Designing an antibody Fv against the response regulator CiaR

This site on CiaR, a two-component response regulator from Lactobacillales, is mostly strands and loops, rich in polar and acidic side chains. A binder must replace the water around those groups while finding what little nonpolar surface there is. Every structure and binding outcome here is computed rather than measured.

Target: MRIQALLKRSGKLNDNSITYGDIQVNLATNSTLVDGQEVELLGKEFDLLVYFLQNQNVILPKTQIFDRLWGFDSDTTVSVVEVYISKIRKKLKETKFTSNLQTIRSVGYILKDVD

Starting Fv: VH: EVQLQESGPSLVKPSQTLSLTCSVTGDSNKRYVWSWIRKFPGNKLEYMGYILSKGVTFYHPSLKSRISITRDTSKNQYYLQLNSVTTEDTATYYCASGLSRVWGAGTTVTVSS VL: DIVLTQSPATLSVTPGDSVSLSCRASQSVSSQLHWYQQKSHESPRLLIKYASKLLSGIPSRFSGSGSGTDFTLSINSVETEDFGMYFCQQASINSITFGGGTKLEIK

The predicted pose of the binder on its target:
């Protein structure tokens, strides 16, 4: 644990970034850039983006997203997933993320590879 | 339209701290990424680092022990501090908006005894 | 560390010639490759972002292509104002590096 924290602080976290089109994410600082400019994603918004970026070309059911980000001990329902999808679509409009994030009706979502 | 202007000393002695200021005008955007980049004699460019709106920084690994990027939002100014300079730090220093979209005019700093 | 290798280091041409400048990455950068021009006594200027997206105000004689490790900046019919240094850059949130540059000069 402490060795990982020291490596993160030393700048050896180049492997902890994710790039998707014009979106760039730093997992160590929870930072998001779009076309080199900062976009503020808060809490679950950031977690949701990262979950999709780590699971490209995979159908993610709404219940699976909910369990991953909120867990079954949460005091909310699966419908919160749709709210957060809407929030990040607005903040990331005009990006490849939003154009490539497809709704699978009655199931969930799939983020296509940027290619 | 964003305009950037670097200021600071043109000559710094070895082992001293280089301090530069970037003054920004023409920008009312609330979401800023502000960068420092330098160009060595011989036309080699090095990206030094950036600062985000909440003070989160990124530094080039080779500079991490010596560099500090800070800001004063009330003055719309961004600062570079580079400690323990050597003659190898002689370069033209630029500030830039975004990761490197719009560049300032640059300021040449010579490190010499 | 991602190393960008630009070739040739110097390219001497007559105005009207068409040229291609190469940038090769040591590992895949997908399309996260950008091209800058720096004329003598000026600041660098972004020409092309994301390998092939020409910025507004840049003449259409400039174009970019490539993905992964091999990238090309092309200038169709070089004009006298095009002489100067050209740099490629890969940029991510945690890794930003420049190529060594290609000098485009008059023959």

H: and L: mark the binder's heavy and light chains, each numbered sequentially; unprefixed residues are the target's. The template is the best design so far.

Round 1. H:V33L and L:A91L enlarge a CDR-H1 valine resting on L33 and a CDR-L3 alanine whose backbone hydrogen-bonds to Q24. The model shows a large loss in affinity. No reliable pose emerges, so crowding at either position is only a guess.

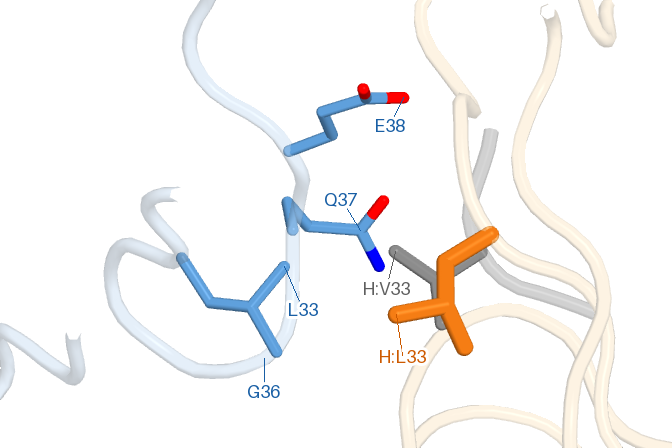
H:V33L overlaid on the earlier pose near L33, G36, Q37 and E38, with the old side chain gray, the new orange and the target blue. These views use one predicted model apiece and draw its polar contacts as dashes; the text counts only contacts that most of the models share.

Round 2. H:G98F replaces a CDR-H3 glycine that grazes G36. The predicted verdict is improved binding, and this becomes the template. The pose shifts: the ring covers L33 and G36, while H:L99 moves from L33 to D35. A leucine beside a glycine plausibly offers a nonpolar shelf for an aromatic ring.

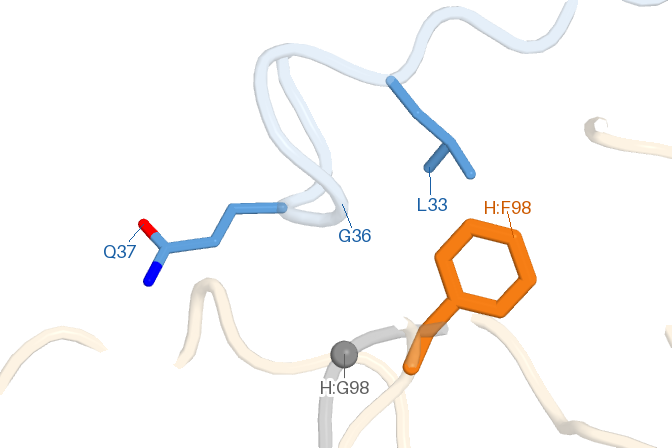
H:G98F with L33, G36 and Q37.

Round 3. H:L52T changes a CDR-H2 leucine lying against E38, and L:S92H a CDR-L3 serine that brushes Q24. Together they should make binding much weaker. The threonine adds a hydrogen bond to E38 and the histidine meets T19, but L:I93 leaves S31. These contacts hardly explain so large a drop.

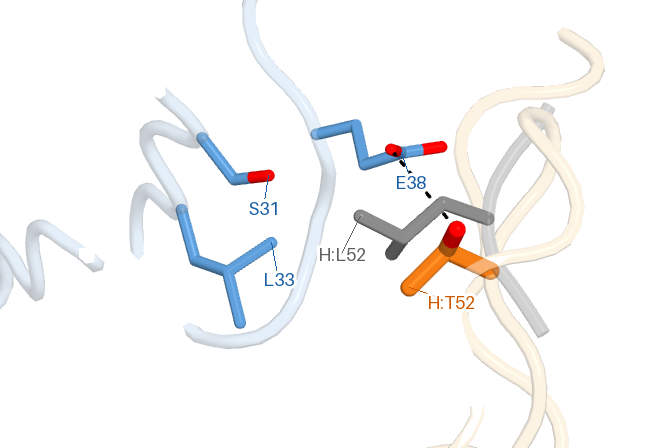
H:L52T with S31, L33 and E38.

Round 4. H:R31S and L:Q32N shorten two CDR1 residues. The arginine leans on Q37 and pairs backbones with E38; the glutamine touches T19 and hydrogen-bonds to Q24 and the G21 backbone. Predicted association is on par with the template, which stays. The serine keeps the backbone pairing, which needs no particular side chain. The asparagine loses both bonds, suggesting they earn little, although new packing of L:Y50 on D35 may compensate.

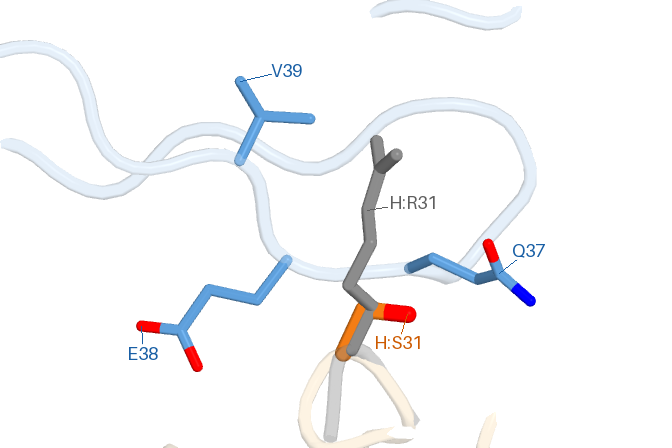
H:R31S with Q37, E38 and V39.

Round 5. L:S28G changes a CDR-L1 serine with no steady contact, and L:Q32L replaces that same hydrogen-bonding glutamine. The model shows parity in affinity, so neither is kept. The glycine skims G11, the leucine lies against T19 and Q24, and L:Y50 again reaches D35. Nonpolar contact may substitute for the glutamine's bonds.

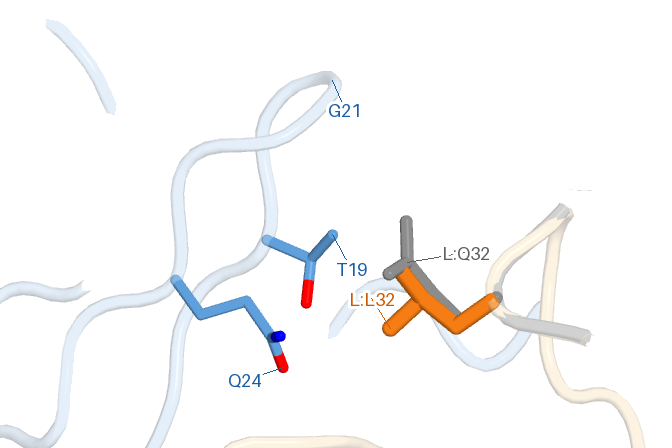
L:Q32L with T19, G21 and Q24.

Round 6. H:V56I extends a CDR-H2 valine touching T29, and H:S100G trims a CDR-H3 serine with no lasting contact. The computed verdict is improved binding, and both enter the template. The isoleucine stays on T29, the glycine has no steady partner, and L:Y50 settles against D35. Better coverage of the threonine's methyl group or a freer loop could be responsible.

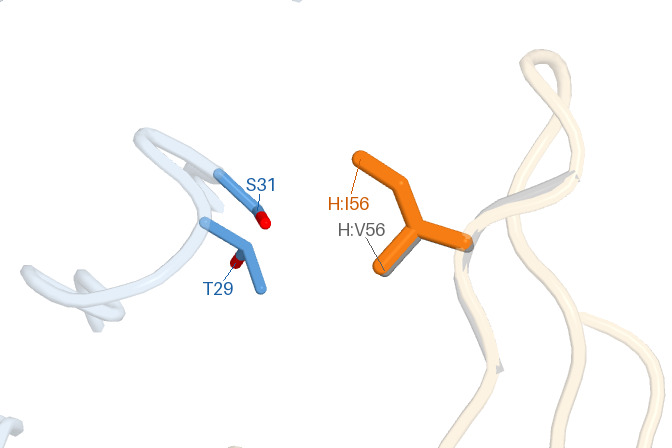
H:V56I with T29 and S31.

Round 7. H:Y32G removes a CDR-H1 tyrosine that grazes Q37, and H:F98G removes the ring covering L33 and G36. This should make binding much weaker. The pose shifts and H:V33 and H:L99 return to L33, but H:R31 and H:L52 lose their hold on E38, and H:R101 its bond to the D35 backbone. That fits round 2, though the tyrosine may also support its loop.

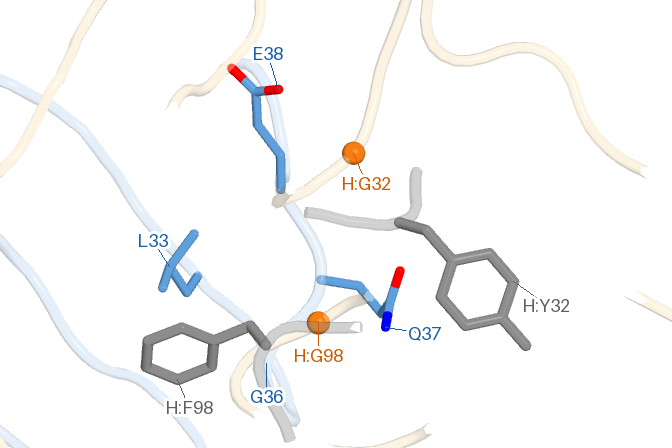
H:F98G and H:Y32G with L33, G36, Q37 and E38.

Round 8. H:V33E puts a charge on the valine now resting against Q37, while L:A91I enlarges the alanine backbone-bonded to Q24. Association is predicted to be disfavored. The Fv docks differently, with the glutamate hydrogen-bonding to T63 and the isoleucine brushing Q64. Either charge near an acidic patch or added bulk could spoil the original fit.

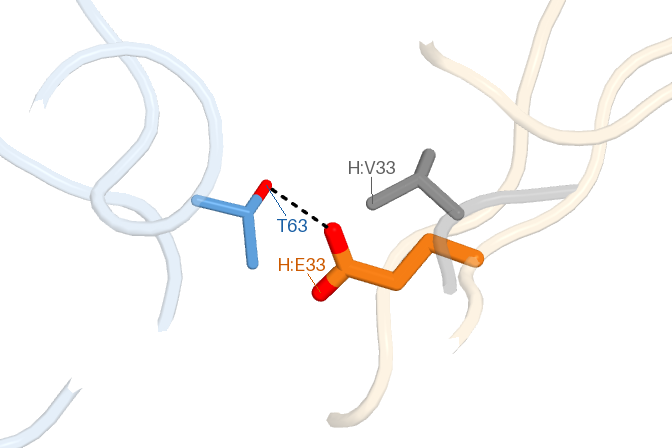
H:V33E with T63, the old binder overlaid on the new pose.

Round 9. H:S53T adds a methyl to a CDR-H2 serine that hydrogen-bonds to E38 through both backbone and side chain. Modelled affinity is about level, and the serine stays. Threonine retains both bonds and adds some packing on E38, so the shared hydroxyl and backbone probably do the work.

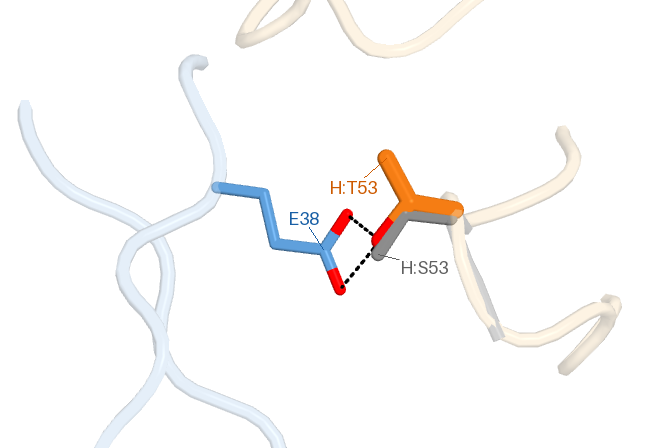
H:S53T with E38.

Round 10. H:R101Y replaces a CDR-H3 arginine that salt-bridges D35 and bonds to its backbone; L:Q32R replaces the glutamine contacting T19, G21 and Q24. The predicted verdict is reduced binding. The tyrosine touches and hydrogen-bonds to D35 without pairing its charge, L:Y50 loses its packing there, and L:R32 keeps only T19. Since other L:32 substitutions were tolerated, I suspect the lost salt bridge, but neither mutation is isolated.

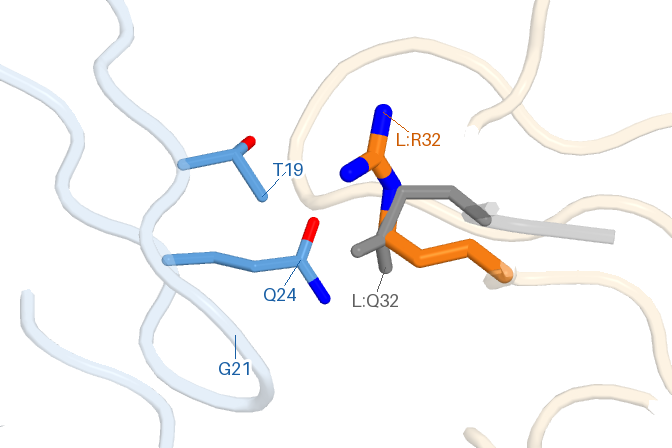
L:Q32R with T19, G21 and Q24.

Round 11. L:S30G changes a CDR-L1 serine with no persistent target contact. It should make binding essentially no different, and the template stands. The glycine finds no partner either, consistent with a position outside the interface.

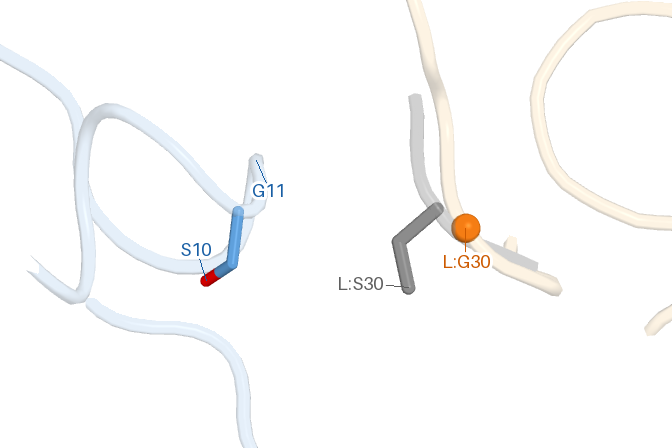
L:S30G with S10 and G11.

Round 12. L:A91G shrinks the alanine backbone-bonded to Q24, and L:S92L enlarges the serine skimming it. Predicted association is favored, and both are carried forward. The glycine keeps the bond and the leucine reaches N14. L:N94 gains hydrogen bonds to N26 and the D15 backbone, and L:Q32 packs against Q24, though L:I93 leaves S31. The pair seems to reseat CDR-L3.

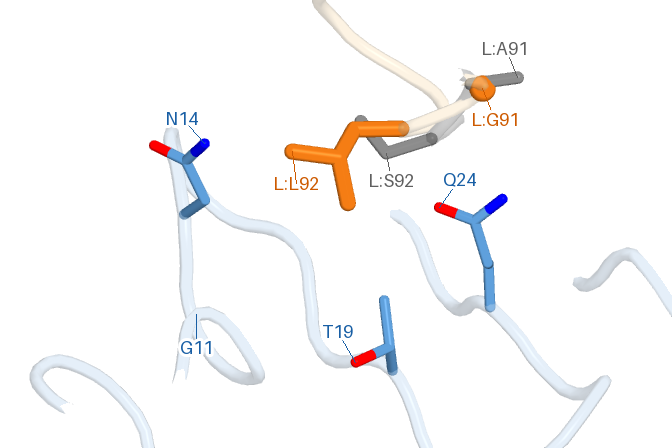
L:S92L and L:A91G with G11, N14, T19 and Q24.

Round 13. H:R31K alters the arginine pairing backbones with E38, and L:G91H the glycine bonded to Q24. The model shows a large loss in affinity. The histidine keeps its backbone bond, but the lysine only grazes Q37 and E38. L:Q32 loses its Q24 bond, and L:N94 trades N26 for S17 and the N14 backbone. The imidazole may be pushing its neighbors out of place.

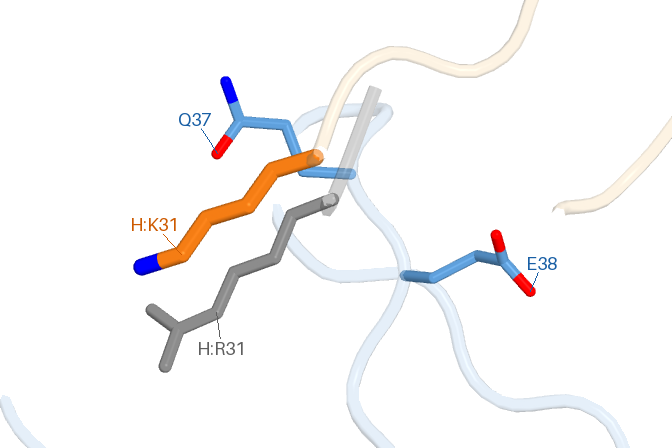
H:R31K with Q37 and E38.

Round 14. H:R31K now comes alone, at the same backbone contact with E38. The computed verdict is roughly unchanged binding, so arginine stays. The lysine keeps the pairing, lies against E38 and salt-bridges E40, perhaps too exposed to gain much. This points to L:G91H as the main problem in round 13.

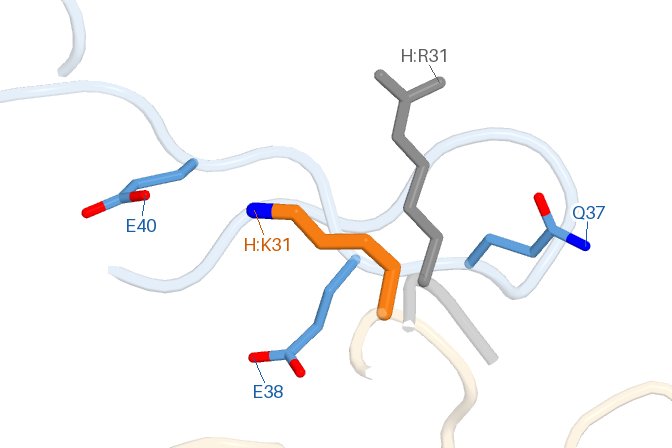
H:R31K with Q37, E38 and E40.

Round 15. L:K49E reverses a framework charge paired with D35. L:I93T shrinks a CDR-L3 isoleucine that spans S17, Q24, N26 and L33 and backbone-bonds to Q24. Binding should be much weaker. The glutamate puts like charge beside D35, H:R101 loses its backbone bond there, and the threonine touches only Q24 and L33. Repulsion and lost packing probably both contribute.

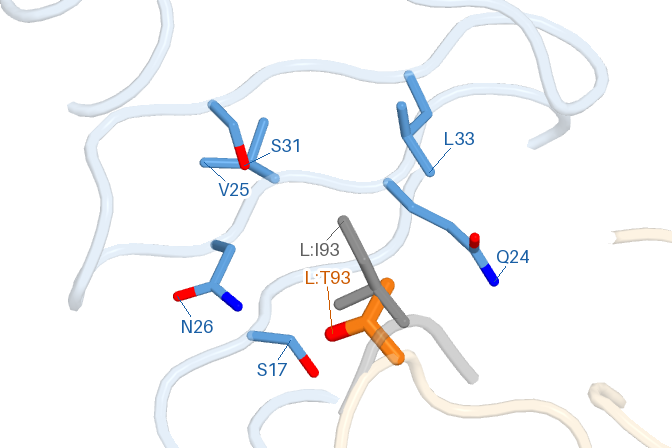
L:I93T with S17, Q24, V25, N26, S31 and L33.

The best design comes from round 12. It carries H:V56I, H:G98F, H:S100G, L:A91G and L:S92L, and is predicted to bind far better than the start, with a confidently modelled interface.

Final Fv: VH: EVQLQESGPSLVKPSQTLSLTCSVTGDSNKRYVWSWIRKFPGNKLEYMGYILSKGITFYHPSLKSRISITRDTSKNQYYLQLNSVTTEDTATYYCASFLGRVWGAGTTVTVSS VL: DIVLTQSPATLSVTPGDSVSLSCRASQSVSSQLHWYQQKSHESPRLLIKYASKLLSGIPSRFSGSGSGTDFTLSINSVETEDFGMYFCQQGLINSITFGGGTKLEIK

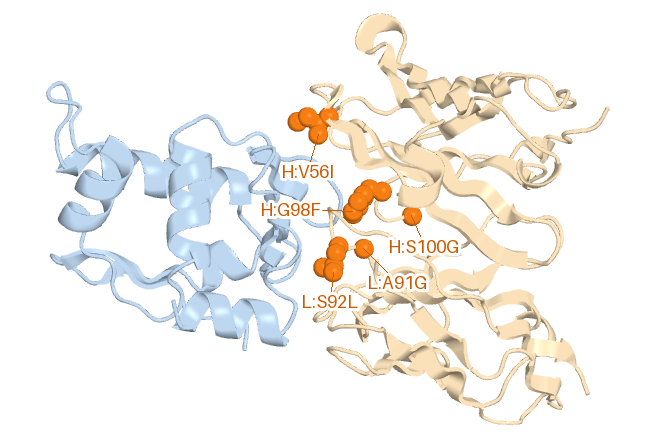
The final complex, target pale blue and binder pale orange, with side chains that differ from the start as orange spheres.

The predictions favor nonpolar cover combined with polar anchors. The clearest gain is an aromatic at H:98 over L33 and G36. With support only from paired mutations, they also favor aliphatic side chains at H:52, H:56, L:92 and L:93, and positive charges at H:101 and L:49 around D35. E38 is held by the H:31 backbone and a small hydroxyl residue at H:53, and Q24 by the CDR-L3 backbone. H:31, L:30 and L:32 tolerate some variation. Keep L:91 tiny, and avoid acidic residues facing D35, extra bulk or charge at H:33, and stripping the rings from H:32 and H:98.